Designing a minibinder for a glycolipid transfer protein domain

The target, a glycolipid transfer protein domain-containing protein from Chlamydomonadales: MVEKCQGDSTSCTKGLLWLKRAMEFMCALLRRIHDDPTTPLGTVVYETYSTTLMQFHGFFASSAFTLAFKFVPSREQFMSSVGGGPEVMAELLAFVNAFSEVLAEIHTFLEEQGLNDPTKV

The starting binder, 89 residues long: SPKIYPPEGSIALLSRFIRVLKRRLKETPGDSMEARVARKGYEPGIVAVKAMRATVKAHPEGMTEREAPFLAAEVALNFLIDVLKAIRQ

Structure prediction before any mutation:
């Protein structure tokens, strides 16, 4: 059975907006991990957060996210858990490219409809 | 006055992208390295858009302003974990 949001619900609109933002953060993170093989992942995660999600977070949300970044694994641990090497990294990039195209089109839709609300939470 | 697009618009948009990615997956046959890598992009891409669609469907009344960023981050993190497990196989 297909459930649908109410036609006038701003919460349904905010759901898509925040999902897009979270996925943009994930894609930016994965792309940076691919493009920068040496920077510790904790630093990569914080810098990626600072250029994507941070602008939309108030003090409480940003404090919660930056505290969570203390649990980011080392690059070695991450690569071990994914079985990583050049082929896995190429597959990650292919995913990022395909999914980023979708995210960009969702972003354009939200912008054109005036739904990209910059208000911090 | 603020614009509110209908809920079917979000679900329909996400469903359209699922179909686009599925078509691209079918149009990438063969066993070359390039084809295998491309399919590994489209397959988890489809899963990601499906996860977004499922999340929108599961919240028909919407998310509260305080919850939305954390729920969205949780969805993205859980999906990331699933993608990494799938690539590992």
């Amino acid at each position: 059975m297909v459930e649908k949001c109410q036609g006038d619900s701003t919460s349904c609109t905010k759901g898509l907006l925040w999902l897009k933002r979270a996925m943009e953060f994930m894609c930016a993170l994965l792309r940076r991990i691919h493009d920068d093989p040496t920077t510790p992942l904790g630093t990569v995660v914080y810098e990626t957060y600072s250029t994507t999600l941070m602008q939309f977070h108030g003090f409480f949300a940003s404090s919660a996210f930056t505290l969570a970044f203390k649990f980011v694994p080392s690059r070695e641990q991450f690569m071990s858990s994914v079985g990583g090497g050049p082929e896995v990294m190429a597959e990650l990039l292919a995913f990022v490219n395909a999914f980023s195209e979708v995210l960009a089109e969702i972003h354009t839709f939200l912008e054109e409809q005036g739904l990209n609300d910059p208000t911090k939470v | 006055s603020p614009k509110i697009y209908p809920p079917e618009g979000s679900i329909a948009l996400l469903s359209r992208f699922i179909r686009v990615l599925k078509r691209r997956l079918k149009e990438t046959p063969g066993d070359s390295m390039e084809a295998r890598v491309a399919r590994k992009g489209y397959e988890p891409g489809i899963v990601a858009v499906k996860a977004m669609r499922a999340t929108v469907k599961a919240h028909p009344e919407g998310m509260t302003e305080r919850e939305a960023p954390f729920l969205a981050a949780e969805v993205a993190l859980n999906f990331l974990i699933d993608v990494l497990k799938a690539i590992r196989q």

The site is a broad, mostly helical surface. It includes the target's nonpolar Trp18, Leu19, Met23, Phe65, Phe95 and Phe99, along with the charged Lys14, Glu91, Glu101 and Glu105. The binder meets it with three helices and nearby loops. Each variant mutates the parent sequence, meaning the best binder so far. All structures and outcomes here come from computer prediction, and real binding may differ.

1. Is the variant with Y5F and A76I a better binder than the parent sequence? No, it is predicted to be far worse. Binder loop residue 5 loses its hydroxyl and adds contacts with target Leu16 and Phe109. In helix 3, Ile76 keeps target Ala22 but trades Met23 for Phe25, while binder Phe70 loses target Phe60 and Ala61. The branched isoleucine may crowd a spot suited to alanine, though neither mutation is tested alone.

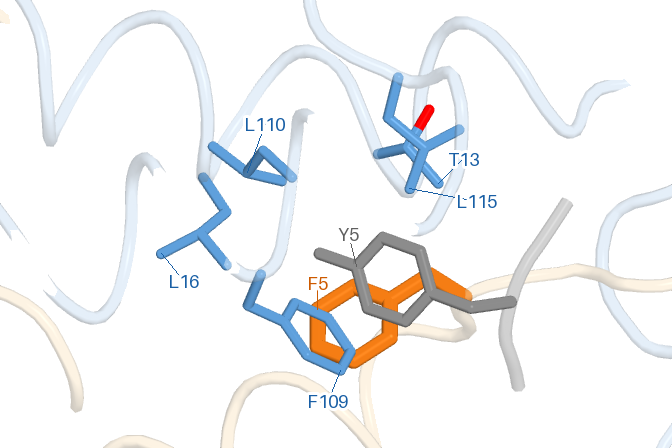
Y5F near target Thr13, Leu16, Phe109 and Leu115, with the old side chain gray, the new one orange and target residues blue. Here and below, any dashes link polar atoms that lie close in one sampled model; the discussion ignores those that don't recur across predictions.

2. Are F17K and P69L likely to make the binder stickier? No, predicted binding is about the same. In helix 1, Lys17 gives up phenylalanine's contact with target Ile106 but forms a salt bridge to Glu105. In helix 3, Leu69 stays on target Trp18 and exchanges Val121 for His57. Gains and losses may cancel.

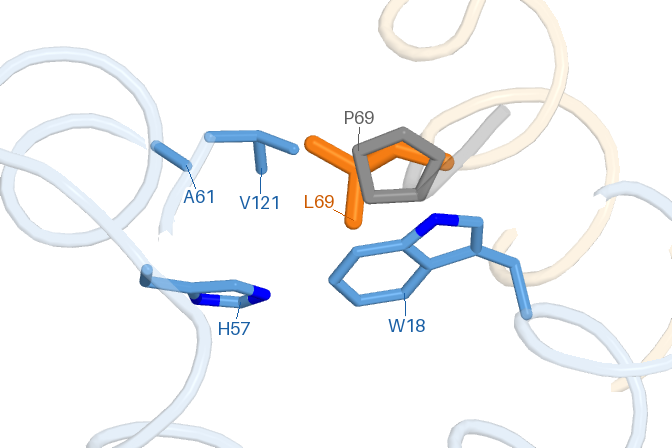
P69L beside target Trp18, His57, Ala61 and Val121.

3. Are A73P and L84K likely to hurt the interaction? Yes, the prediction is far worse, with no reliable bound arrangement. In the parent sequence, helix 3 rests Ala73 against target Phe65 and Leu84 against Phe78 and Val82. Proline can disrupt a helix, and lysine brings charge to a greasy patch, so either could be responsible.

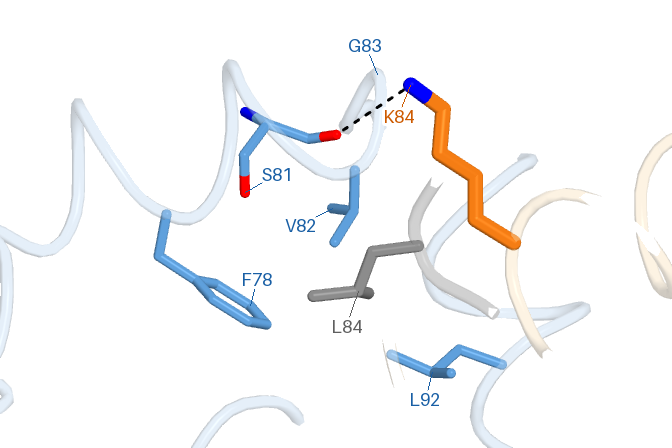
L84K with target Phe78, Ser81, Val82 and Leu92.

4. How do V56G and P69F change engagement with the target? They are predicted to weaken it greatly, leaving the binder's placement uncertain. Binder Val56 only grazes the target, but glycine there could loosen helix 2. Phenylalanine may also be too bulky where binder Pro69 meets target Trp18 and Val121. These possibilities cannot be separated.

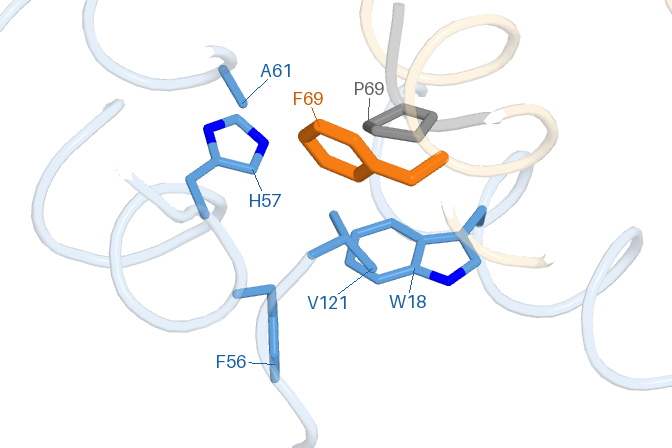
P69F among target Trp18, Phe56, His57 and Val121.

5. G41V with K57F: gain, loss or wash? A large predicted loss. Both new helix 2 side chains find target partners: Val41 meets Glu91, Leu92 and Phe95, and Phe57 meets Met1 and Val2. However, the binder shifts, breaking the salt bridge from its Arg24 to target Glu101. Gly41 lies close to the target, so a side chain there may push the binder out of place.

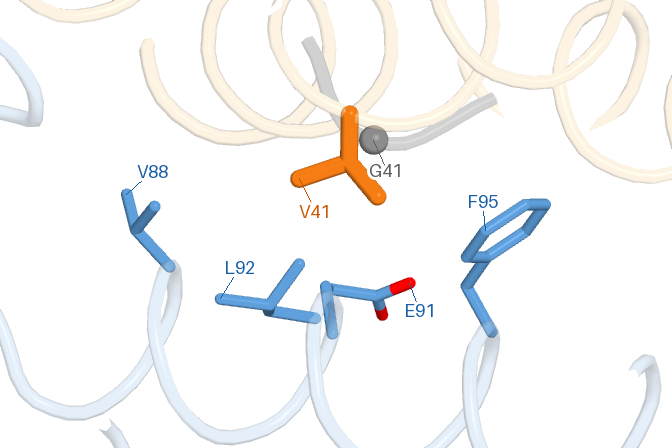
G41V near target Glu91, Leu92 and Phe95, with the old binder laid onto the new pose.

6. True or false: H59Y strengthens binding? False; predicted binding is essentially unchanged. In a binder loop, His59 only brushes target Cys5, whereas Tyr59 lies against Gly15. Meanwhile, binder Met63 loses that same glycine and binder Glu65 loses its salt bridge to target Lys14. The ring seems to replace contacts more than add to them.

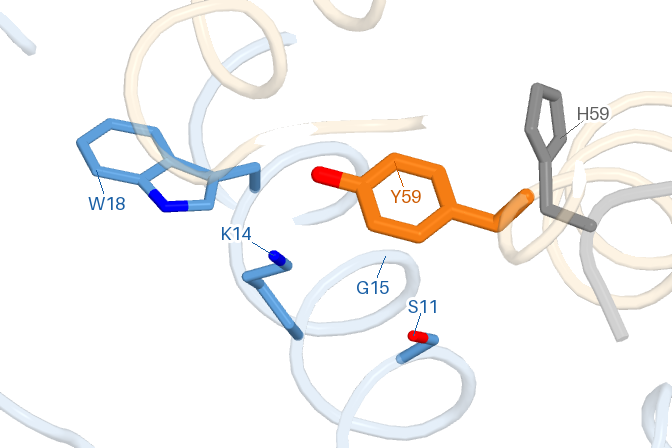
H59Y beside target Ser11, Lys14, Gly15 and Trp18.

7. Does F17M make a better binder than the parent sequence? Yes, the model favors it, and it becomes the new parent sequence. In helix 1, Met17 keeps target Val102 and Glu105 but loses phenylalanine's contact with Ile106. A flexible side chain might settle more easily here than a ring, but the contacts do not explain the gain.

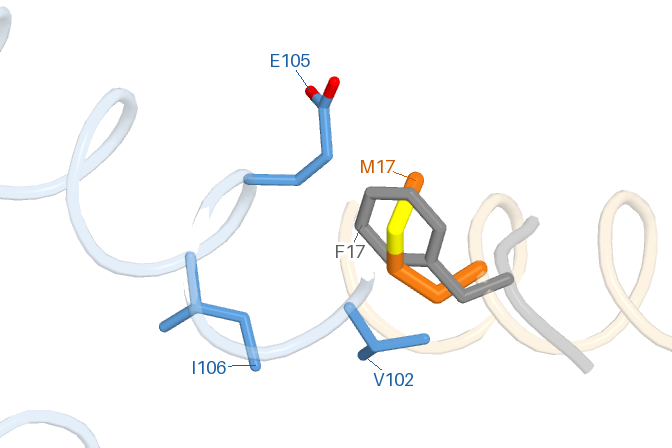
F17M against target Val102, Glu105 and Ile106.

8. Are M17F and I87L likely to make the binder stickier? No, the prediction hardly moves. Restoring binder Phe17 recovers target Ile106. Late in helix 3, Leu87 keeps isoleucine's contacts with target Val88 and Leu92 and adds Glu91. Since reversing F17M has no clear cost in this pairing, methionine's advantage may depend on context.

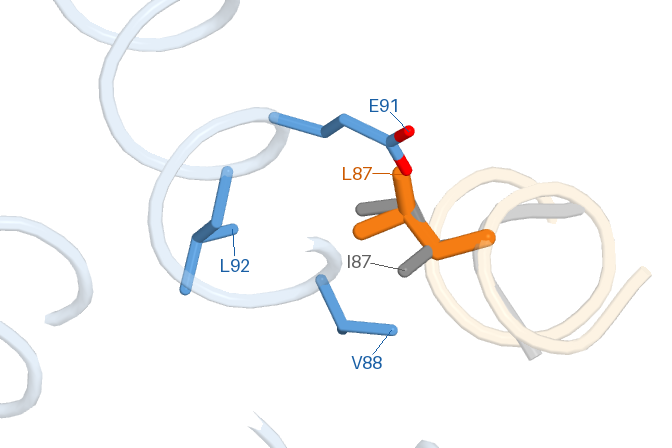
I87L, made together with M17F, near target Val88, Glu91 and Leu92.

9. Is I87L alone likely to hurt the interaction? No, it is expected to stay about the same. Binder Leu87 keeps target Leu92 and trades Val88 for Glu91. The two side chains are equally large and nonpolar, and this patch appears to accept either shape. The parent sequence retains Ile87.

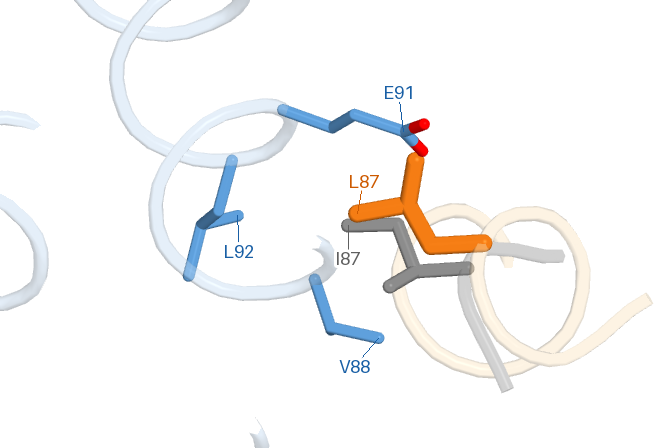
I87L alone, near target Val88, Glu91 and Leu92.

10. How do P2I and A76R change engagement? They weaken it sharply in the model. Binder loop residue 2 has no lasting target contact in either form. Arg76 leaves alanine's place against target Ala22 and Met23 and meets Met26. The binder shifts, and its Phe70 and Ala72 lose target Phe65 and Trp18, respectively. A long, charged side chain in this nonpolar spot is the likelier cause, and both enlargements of Ala76 accompany large losses.

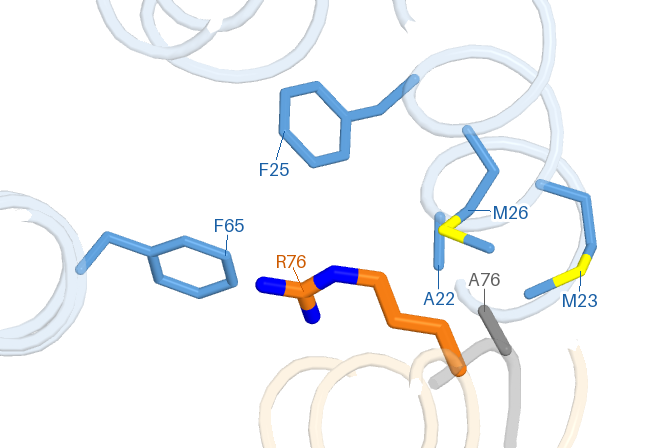
A76R among target Ala22, Met23, Phe25 and Met26.

11. R16F with A68Y: gain, loss or wash? A predicted gain, and both mutations are carried forward. In helix 1, Arg16 has no steady partner, whereas Phe16 reaches the nonpolar target residues Met1, Ile106 and Phe109. In helix 3, Tyr68 extends alanine's contact with target Trp18 to Lys14 and Gly15. The binder also repositions, its Ser10 hydrogen-bonding to the backbone of target Gly15. Either ring, or the new placement, could supply the benefit.

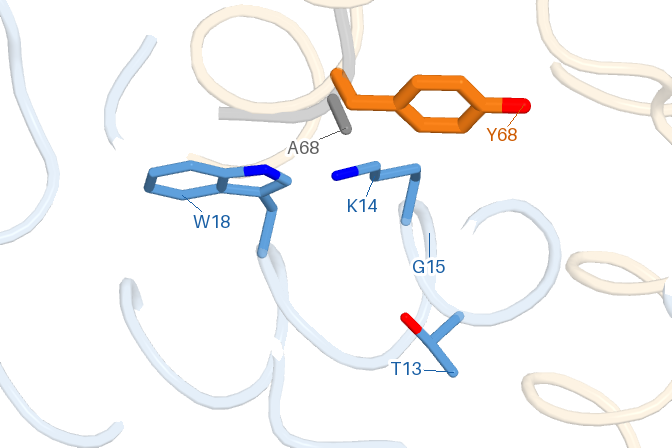
A68Y beside target Thr13, Lys14, Gly15 and Trp18.

12. True or false: F16H strengthens binding? False; the modelled result is about equal. The smaller, more polar binder His16 keeps target Phe109 but loses Met1 and Ile106. Phenylalanine's wider reach therefore seems dispensable, although Phe16 stays in the parent sequence.

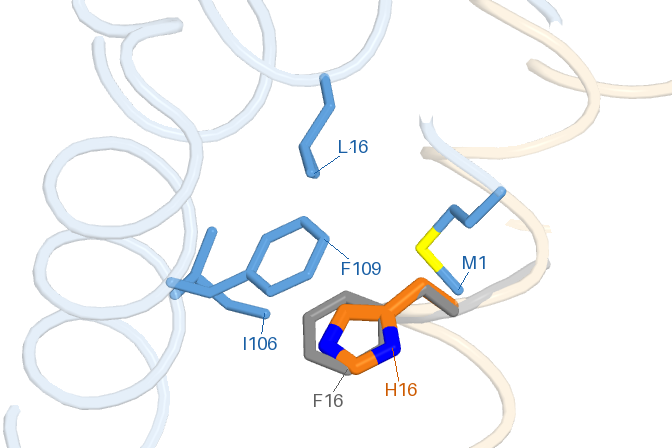
F16H near target Met1, Leu16, Ile106 and Phe109.

13. Is the variant with R23I and L77F a better binder? No, it is predicted to be about level. In helix 1, replacing Arg23 removes a salt bridge to target Glu105. In helix 3, Leu77 only skims target Met26, and Phe77 finds no lasting partner. The salt bridge may be worth little, as is common for charge pairs exposed to water.

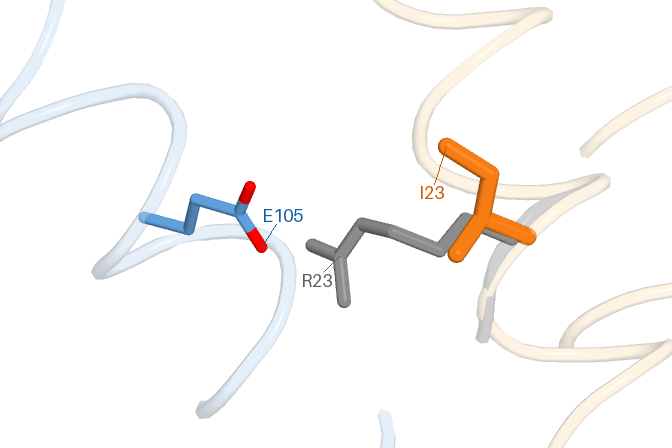
R23I beside target Glu105.

14. Are L13G and P69I likely to make the binder stickier? Yes, likely stickier, and both enter the parent sequence. In helix 1, Gly13 gives up leucine's packing against target residues including Leu16 and Phe109, while binder Tyr5 and Pro6 gain contact with target Ser9. In helix 3, Ile69 keeps proline's target partners Trp18 and Val121 and adds His57 and Phe65. Better filling of this aromatic pocket is plausible, but removing Leu13 may also let the binder settle.

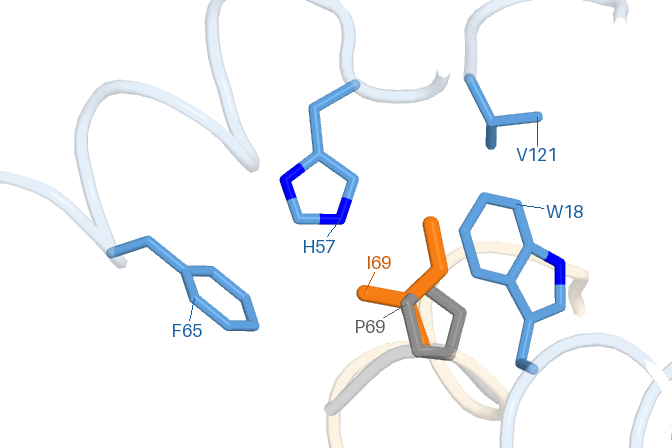
P69I among target Trp18, His57, Phe65 and Val121.

15. Is Y5M likely to hurt the interaction? No, it probably stays the same. Binder Met5 keeps target Lys14 and swaps tyrosine's contacts with Ser9 and Cys12 for Ser11. Binder Lys3 also gains a salt bridge to target Asp8. The loop seems able to rearrange without an aromatic ring.

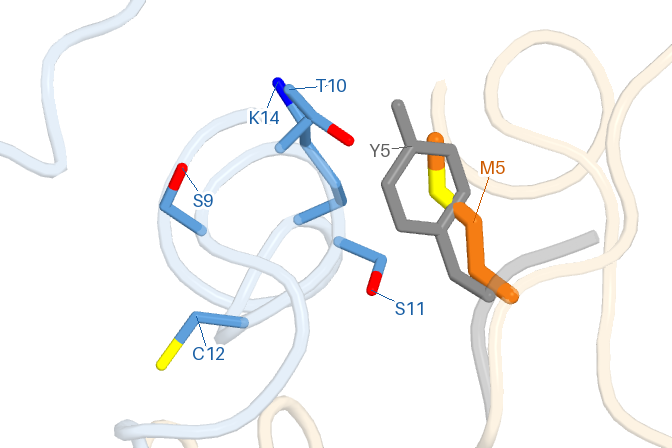
Y5M near target Ser9, Ser11, Cys12 and Lys14.

16. How do I69V and L80E change engagement? They leave it about unchanged in the model. In helix 3, the shorter Val69 loses target His57 but retains Trp18, Phe65 and Val121. Glu80 keeps leucine's contact with target Met26 and loses Leu30. Its charge may be tolerated because it can point toward water. Neither mutation is kept.

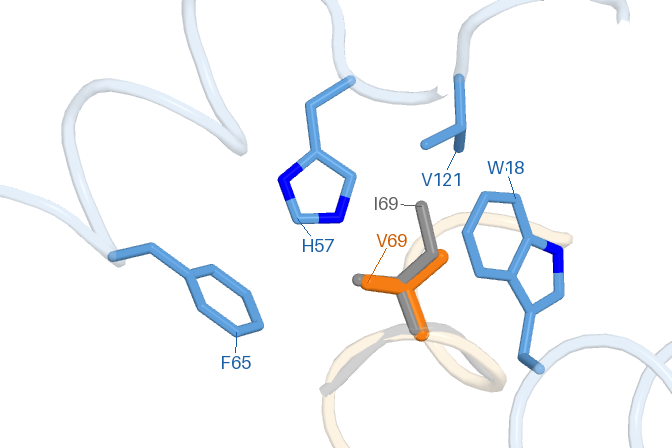
I69V among target Trp18, His57, Phe65 and Val121.

The best design is variant 14, which carries L13G, R16F, F17M, A68Y and P69I. It is predicted to bind far better than the starting binder, with a confidently modelled interface.

Its sequence: SPKIYPPEGSIAGLSFMIRVLKRRLKETPGDSMEARVARKGYEPGIVAVKAMRATVKAHPEGMTEREYIFLAAEVALNFLIDVLKAIRQ

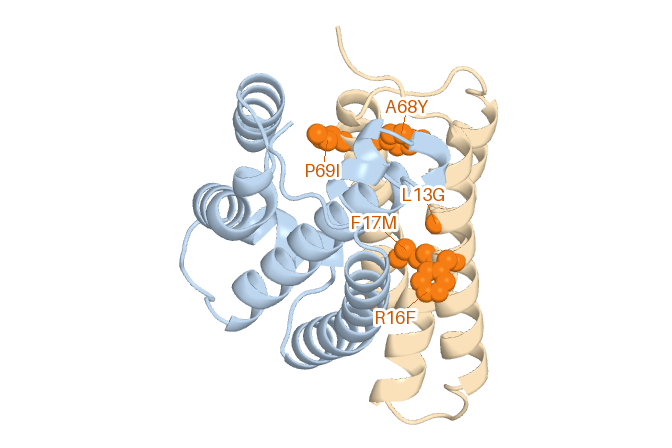
The whole final complex, with the target pale blue, the binder pale orange and side chains that differ from the start as orange spheres.

What does this target want? The predictions favor a largely nonpolar helix 3. Binder Ile69 and Phe70 meet the aromatic region around target Trp18, Phe60 and Phe65, with Tyr68 beside Lys14 and Gly15. Alanines at binder positions 72, 73 and 76 allow a close approach, while Phe79, Leu84 and Ile87 cover the greasy stretch that includes target Phe95, Phe78 and Leu92. Valine appears acceptable at binder position 69, as does leucine at 87.

On helix 1, the favored design has glycine at 13, a ring at 16 facing target Phe109, and methionine at 17. Binder Arg24, Lys40 and Glu65 pair with target Glu101, Glu91 and Lys14, respectively, though their individual worth is untested. Binder positions 5, 23, 59, 77 and 80 look more forgiving.

The predictions argue most consistently against enlarging binder Ala76. They also caution against proline at 73, lysine at 84, glycine at 56, valine at 41 and phenylalanine at 57 or 69, although each of these is seen only alongside another mutation.